The starting design is an 83-residue minibinder that lies against a PLP-dependent transferase from Bacillaceae, using its first and fourth helices.

Target sequence: MLLYIKLFKFLKGHPKVKDIYYPGDPEHPDYSIMKKQMKQAGGLLSFSLHGTKETAQHFMNQLELIKIAVSLGDTETLIQHPATMTHAVVPEEERLKMGIDNTLLRLSVGLEAWEDLKEDLEQALDKI

Starting design: GRRRLIERFIEESGKVLAAIARGESLAEVDRLFARAEAVVAEYDPDLAERMRREYLAGRGLPPPEAYRAFDWLQQQVLHELAQ

The predicted pose of the binder on its target:
Amino acid sequence: MLLYIKLFKFLKGHPKVKDIYYPGDPEHPDYSIMKKQMKQAGGLLSFSLHGTKETAQHFMNQLELIKIAVSLGDTETLIQHPATMTHAVVPEEERLKMGIDNTLLRLSVGLEAWEDLKEDLEQALDKI
Amino acid sequence: GRRRLIERFIEESGKVLAAIARGESLAEVDRLFARAEAVVAEYDPDLAERMRREYLAGRGLPPPEAYRAFDWLQQQVLHELAQ
Repeated sequence: MLLYIKLFKFLKGHPKVKDIYYPGDPEHPDYSIMKKQMKQAGGLLSFSLHGTKETAQHFMNQLELIKIAVSLGDTETLIQHPATMTHAVVPEEERLKMGIDNTLLRLSVGLEAWEDLKEDLEQALDKI
Repeated sequence: GRRRLIERFIEESGKVLAAIARGESLAEVDRLFARAEAVVAEYDPDLAERMRREYLAGRGLPPPEAYRAFDWLQQQVLHELAQ
């Protein structure tokens, strides 16, 4: 999907984004597993920010179009923060061993216009 | 309600993730999985059966792979529960 490629390139090139994980990225350490499991995922991107757990929480709270949720969406773009949401009960040391760091974010890309998503992400990144 | 069900599922499935990360025995991981499955089965038995099939398909993978496989399964189930 063209929207995916644009979002990936935007985030990968942004100075406040530390790492990005896209299912089609052969350089991802878990590429073979993600490729096998992502056939139904559709619109998932994972990225981490420079900073702390609080940096990631602050970033999410600045989003105006993208919504915070624990689930994947179909038409709406949703974002989650595993360290404080879906993986909060996993001890930090164990999360880190498995690649779920304190700034990792999961973005379920919906059907919004590219420019609207870019604008929302960019303005939120500017505030951290 | 459905929100409380999702919270219970996150808690129980999080315990499975933690056990996999610690390298617990397959028997212990299976036991914890059964608890997470039971939470889903209370709401949607067909979803719980599909969850079990996917879990078994990835059972016994090396811990990093097993963790990521179950992490993905958790996301799929959360998507279904939120519908």

Helix 1 of the binder runs past target T86, H87 and V90 toward E94 and M98. Helix 4 reaches from target M98, D30 and I33 to L72, and along the way binder D71 forms a hydrogen bond to target H87 and a salt bridge with target R106.

All structures and outcomes here come from computer modelling of the interface, and none has been confirmed by experiment. Each mutant is built from and compared with the reference, the best design so far, which at first is the starting design.

Binder I10, in helix 1, rests against target V70 and T86. What does I10W do?

Prediction: The swap is harmful, and the mutant has no reliable placement on the target. Tryptophan is hydrophobic like isoleucine, but its rigid double ring probably needs more room than this spot offers.

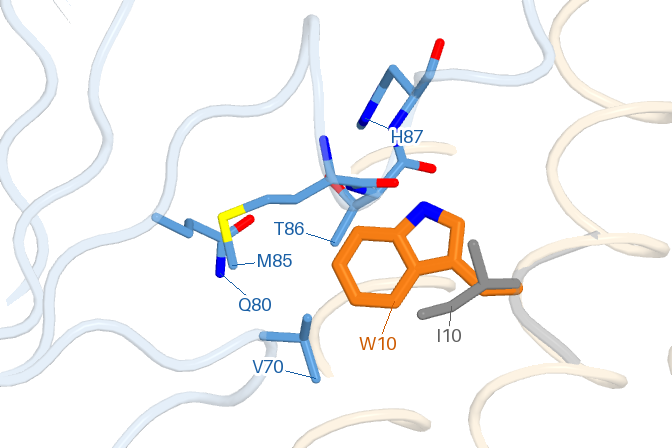
I10W laid onto the reference pose near target V70, T86 and H87, with the old side chain gray, the new one orange and target residues blue, as in all the close-ups. Throughout, dashed lines are the polar contacts of just the one model drawn; the discussion ignores those that don't recur across predictions.

Binder G14, a turn further along helix 1, only grazes target V89 and V90. How does G14A fare?

Prediction: The modelled interface deteriorates, and the binding position becomes uncertain. Alanine usually suits a helix better than glycine, but having no side chain here may be what lets the helix approach the target closely.

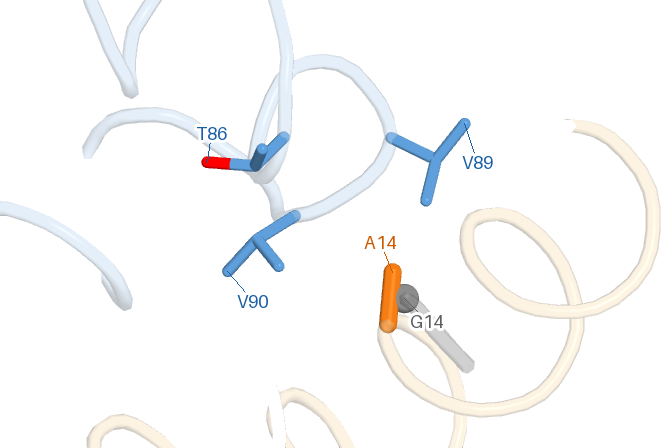
G14A beside target T86, V89 and V90.

In helix 4, binder Q74 hydrogen-bonds to the backbone of target T86, and binder Q75 to target Q80. What comes of Q74S+Q75V?

Prediction: The pair is deleterious, leaving no dependable pose. Serine may be too short to reach the backbone, and a valine side chain cannot hydrogen-bond, though the effects of the two swaps cannot be separated.

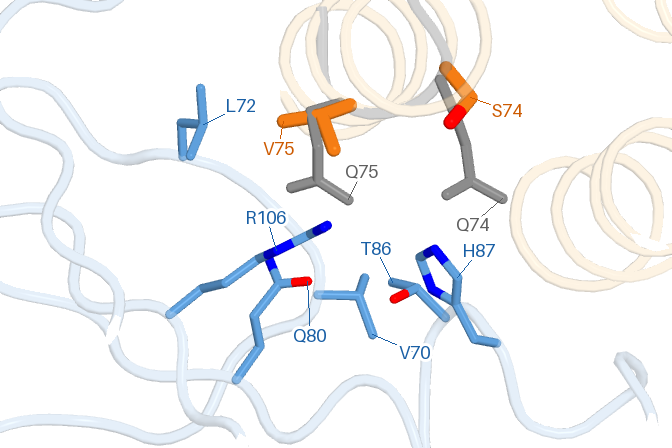
Q74S+Q75V laid onto the reference pose near target V70, L72, Q80 and T86.

Binder H79, late in helix 4, leans on target L72 and hydrogen-bonds to its backbone. What is the effect of H79F?

Prediction: This swap is harmful, and the model cannot place the binder with confidence. Phenylalanine keeps a ring but lacks the nitrogens of histidine, so it probably leaves the target backbone without a polar partner.

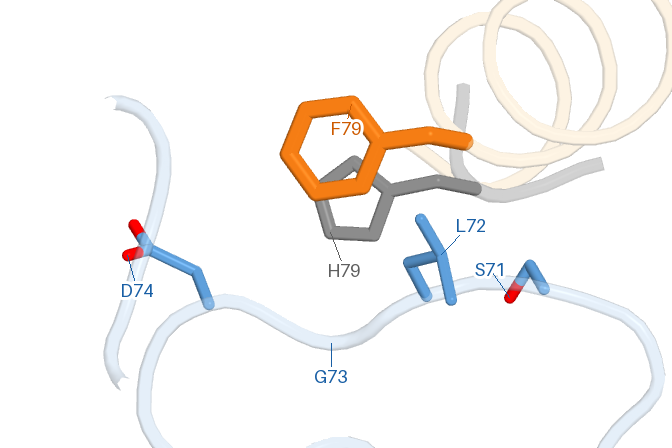
H79F beside target S71, L72 and G73.

With binder H79 still touching target L72 and bonding to its backbone, what does H79N do?

Prediction: The modelled interface improves, and this mutant becomes the reference. N79 keeps both the hydrogen bond and the packing. Binder Q75 gains a hydrogen bond to the backbone of target V70, while binder R68 loses its salt bridge with target D30. A smaller polar side chain may let helix 4 settle more snugly against this loop.

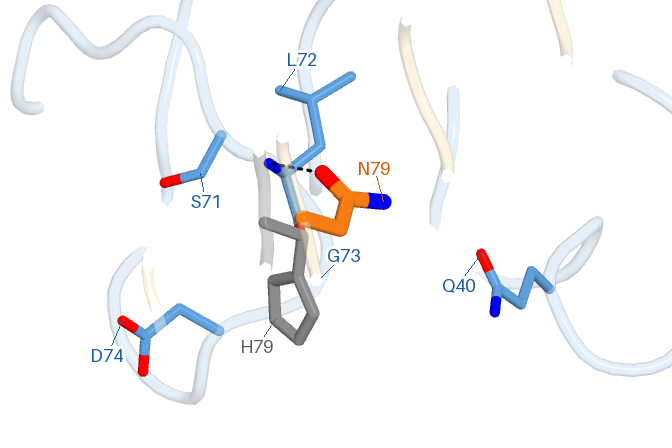
H79N beside target S71, L72 and G73.

Binder R68, in helix 4, now just brushes target P29. How does R68L turn out?

Prediction: It is strongly deleterious, and no trustworthy pose emerges. The faint contact of the arginine does not explain so large an effect. Its positive charge may matter near the acidic target residues E27 and D30.

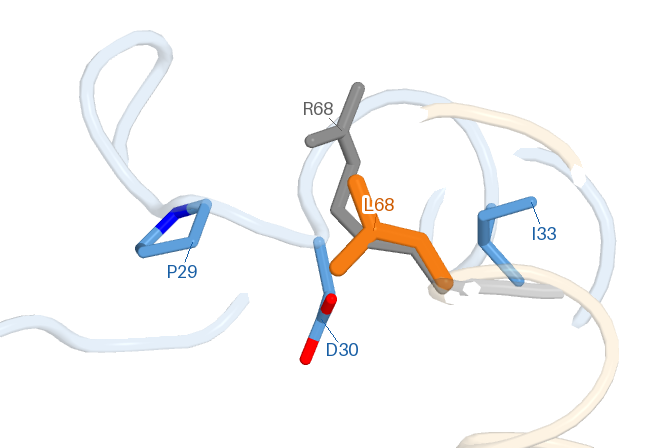
R68L laid onto the reference pose near target P29, D30 and I33.

Binder Y67, also in helix 4, lies against target M98. What follows from Y67F?

Prediction: The modelled interface improves greatly, and the swap joins H79N in the reference. F67 keeps the contact with target M98 and also reaches target I100. The swap removes only a hydroxyl group, which suggests that this greasy patch prefers a ring with no polar tip to bury.

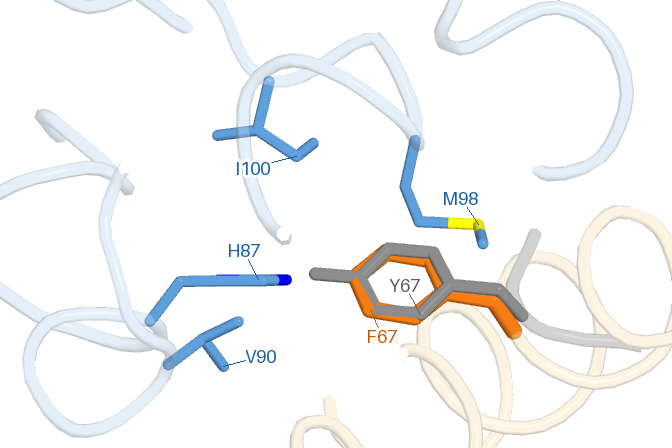
Y67F among target H87, M98 and I100.

Binder R68 still makes only glancing contact with target P29. What happens with R68D?

Prediction: Reversing the charge is harmful. D68 touches target I33, but it also brings a negative charge toward an acidic loop. As with leucine, giving up the long, positive side chain may be the cost.

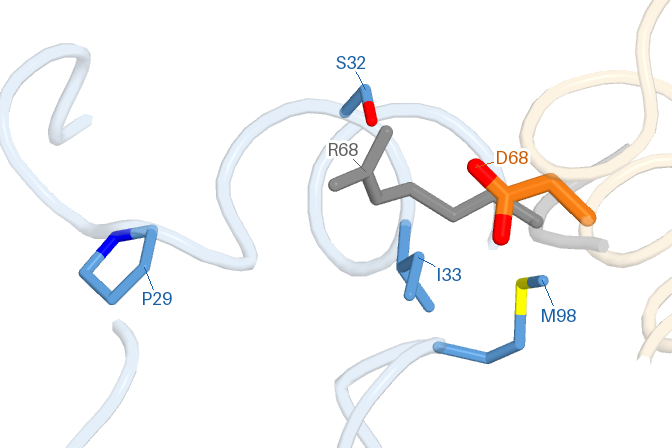
R68D near target P29, S32 and I33.

Binder R22, in helix 1, sits against target E94, and binder P64, early in helix 4, hardly reaches target M98. How does R22K+P64K compare?

Prediction: The pair is beneficial, and both swaps pass into the reference. K22 touches target P91 as well as E94, and K64 packs against target M98. The flexible carbon chain of lysine can lie along nonpolar surfaces while its charge stays in water, which may help at either site. Neither swap can be credited alone.

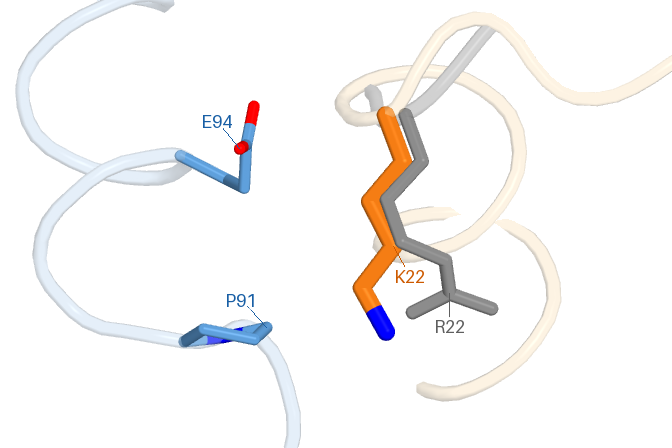
R22K beside target P91 and E94.

Binder L17, in helix 1, packs against target H87. What does L17F bring?

Prediction: The modelled interface deteriorates. F17 keeps target H87 and adds V90, but binder A18 loses its contact with V90 and binder K22 leaves target P91. The larger ring seems to gain its own contact by pushing the neighbouring part of the helix away.

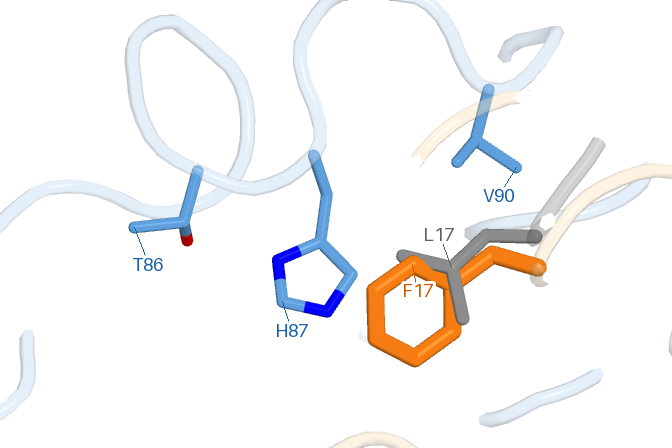
L17F beside target T86, H87 and V90.

Binder A21, in helix 1, nestles against target E94 and M98, and its backbone hydrogen-bonds to target K97. What is the result of A21Y?

Prediction: The swap is very harmful, and the binder no longer finds a well-defined position. A helix close enough to bond through its backbone probably has room for a methyl group but not for a tyrosine ring.

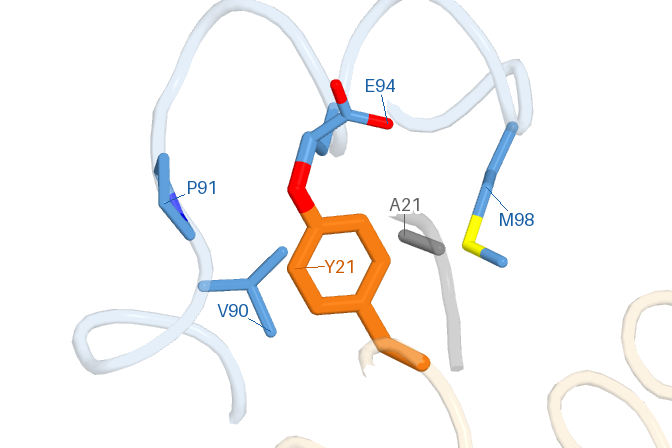
A21Y near target V90, P91, E94 and M98.

Binder A21 contacts target E94, K97 and M98, while binder F67 now lies against target H87, M98 and I100. What about A21Y+F67K?

Prediction: Together they are strongly deleterious, with no credible placement. A21Y already has a large predicted cost by itself, so this mutant says little about lysine at 67, beyond showing that it offers no rescue.

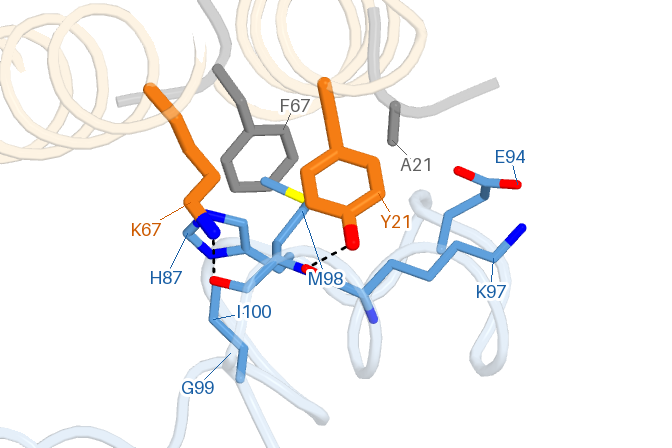
A21Y+F67K near target H87, E94, M98 and I100.

At opposite ends of helix 4, binder K64 touches target M98, and binder N79 touches target L72 and bonds to its backbone. How does K64R+N79H fare?

Prediction: The combination is harmful. R64 keeps M98 and adds a hydrogen bond to the backbone of target K97, and H79 makes the same contacts as the asparagine. Binder E65 picks up target I33, and binder D71 is no longer close to the like charge of target D30, but binder W72 loses target I33 and K36. That lost packing may outweigh the gains. The result agrees with the earlier preference for N79, without isolating either swap.

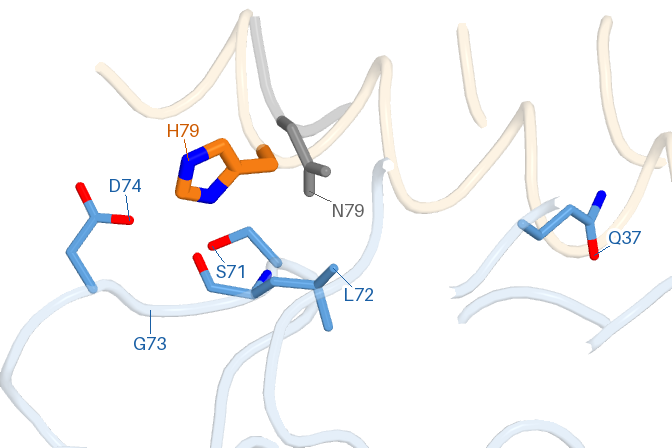
N79H near target Q37, S71, L72 and G73.

Binder A18, in helix 1, rests on target V90, and in the present reference binder R68 hydrogen-bonds to the backbone of target P26. What does A18G+R68D do?

Prediction: The modelled interface deteriorates. G18 scarcely reaches V90, and D68 has no lasting contact with the target. Both side chains are shortened away from their partners, but since R68D alone was predicted to be harmful earlier, the share of A18G is unclear.

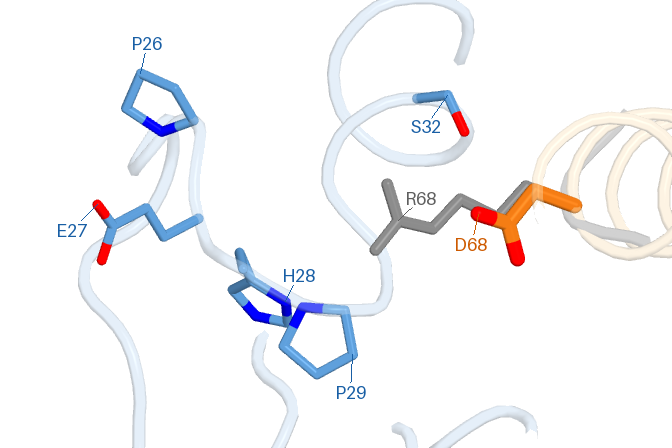
R68D near target P26, E27, H28 and P29.

Binder Q75 hydrogen-bonds to target Q80 and to the backbone of target V70, and packs against target L72. What is the effect of Q75N?

Prediction: It is highly deleterious. N75 loses the hydrogen bonds and only skims target Q37 and L72. Asparagine has the same amide on a chain one carbon shorter, so reach appears to matter here along with chemistry.

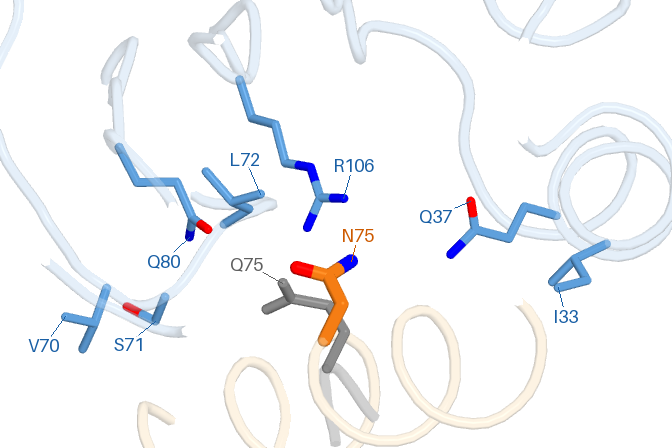
Q75N near target Q37, V70, L72 and Q80.

Binder G14 lightly touches target T86, V89 and V90, while binder W72, in helix 4, spreads over target S32, I33 and K36. How does G14I+W72S turn out?

Prediction: The modelled interface deteriorates sharply, and the pose cannot be trusted. Isoleucine adds bulk where even alanine is unfavorable, and serine removes a broad packing surface. Either or both could be responsible.

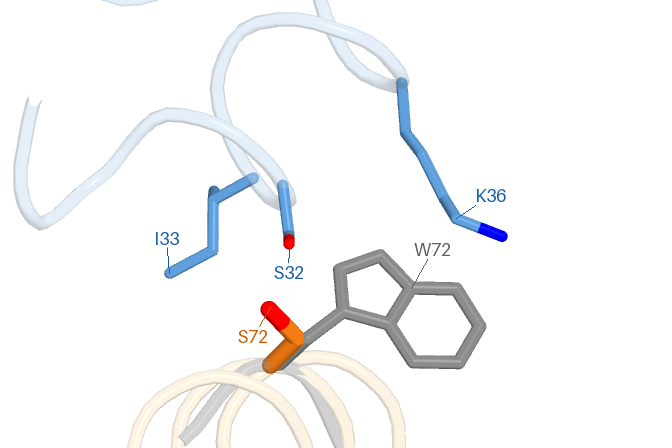
W72S laid onto the reference pose near target S32, I33 and K36.

Binder F67 fits against target H87, M98 and I100. What does F67K do by itself?

Prediction: The swap is very harmful even with A21 intact, and the model settles on no convincing arrangement. Lysine gives up the flat ring and probably puts a charge into a largely nonpolar patch.

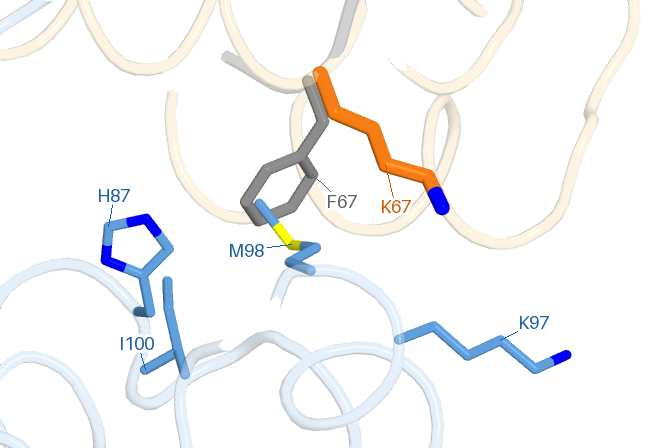
F67K among target H87, K97, M98 and I100.

Binder W72 covers target S32, I33 and K36, and binder N79 packs and bonds at target L72. What comes of W72T+N79H?

Prediction: This pair is deleterious. T72 makes no consistent contact with the target. H79 keeps the backbone hydrogen bond but packs against target G73 in place of L72. Binder Q75 loses its bond to target V70 and its packing on target L72, and binder L78 lets go of V70. The end of helix 4 seems to loosen, though either swap could cause this.

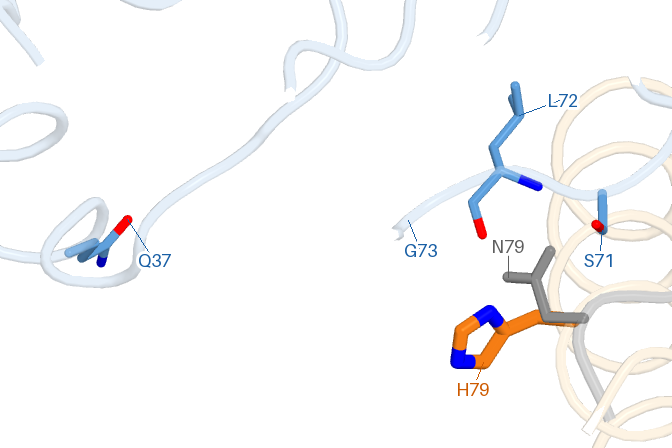
N79H beside target Q37, S71, L72 and G73.

The ring of binder F67 meets target H87, M98 and I100. How does F67I compare?

Prediction: The modelled interface deteriorates severely. I67 retains only target M98. Binder L17 gains a contact with M98, but binder I10 loses target V70, binder A18 loses target V90, and binder A21 loses its bond to target K97. Being hydrophobic is apparently not enough: the shorter, branched side chain seems unable to span the patch, and helix 1 shifts as well.

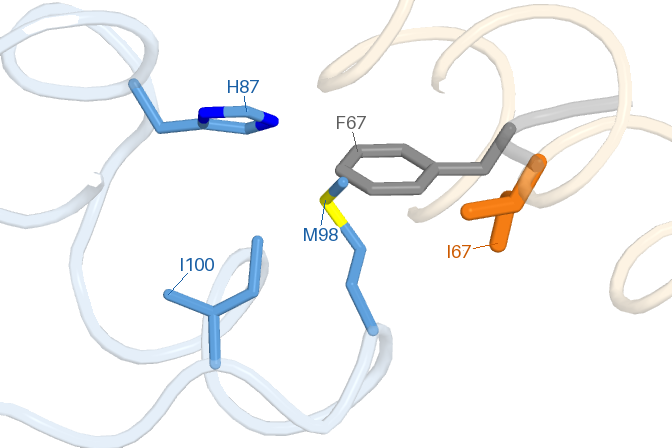
F67I among target H87, M98 and I100.

The best design overall is the starting design with R22K+P64K+Y67F+H79N. Its interface is modelled with confidence and is predicted to be much better than that of the start.

Final design: GRRRLIERFIEESGKVLAAIAKGESLAEVDRLFARAEAVVAEYDPDLAERMRREYLAGRGLPPKEAFRAFDWLQQQVLNELAQ

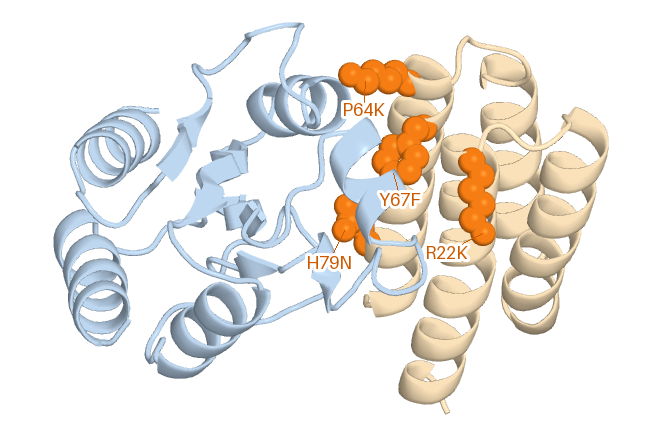
The whole final complex, with the target pale blue, the binder pale orange and the side chains that differ from the start as orange spheres.

What does this target want from a binder? At the patch formed by target H87, M98 and I100, the predictions favor a nonpolar aromatic ring, with binder F67 ahead of tyrosine, isoleucine and lysine. Along the target loop from V70 to L72, they favor amides that can bond to the backbone: a long one at binder Q75 and a short one at binder N79.

On helix 1 they favor a close fit, with moderate hydrophobic side chains at binder I10 and L17, glycine at 14 and alanine at 21. They also favor the long, positive R68 near the acidic loop of the target. Support for binder K22, K64, A18, W72 and Q74 is less direct, since each was changed only alongside another residue. Binder D71 keeps its bonds to target H87 and R106 in the final model, but its importance is untested.

The predictions argue against adding bulk to the contact face of helix 1, burying a hydroxyl or a charge at binder position 67, replacing the arginine at 68 with leucine or aspartate, and shortening the amide at 75. A new contact is not enough to make a swap helpful in these models, especially when neighbouring residues lose theirs.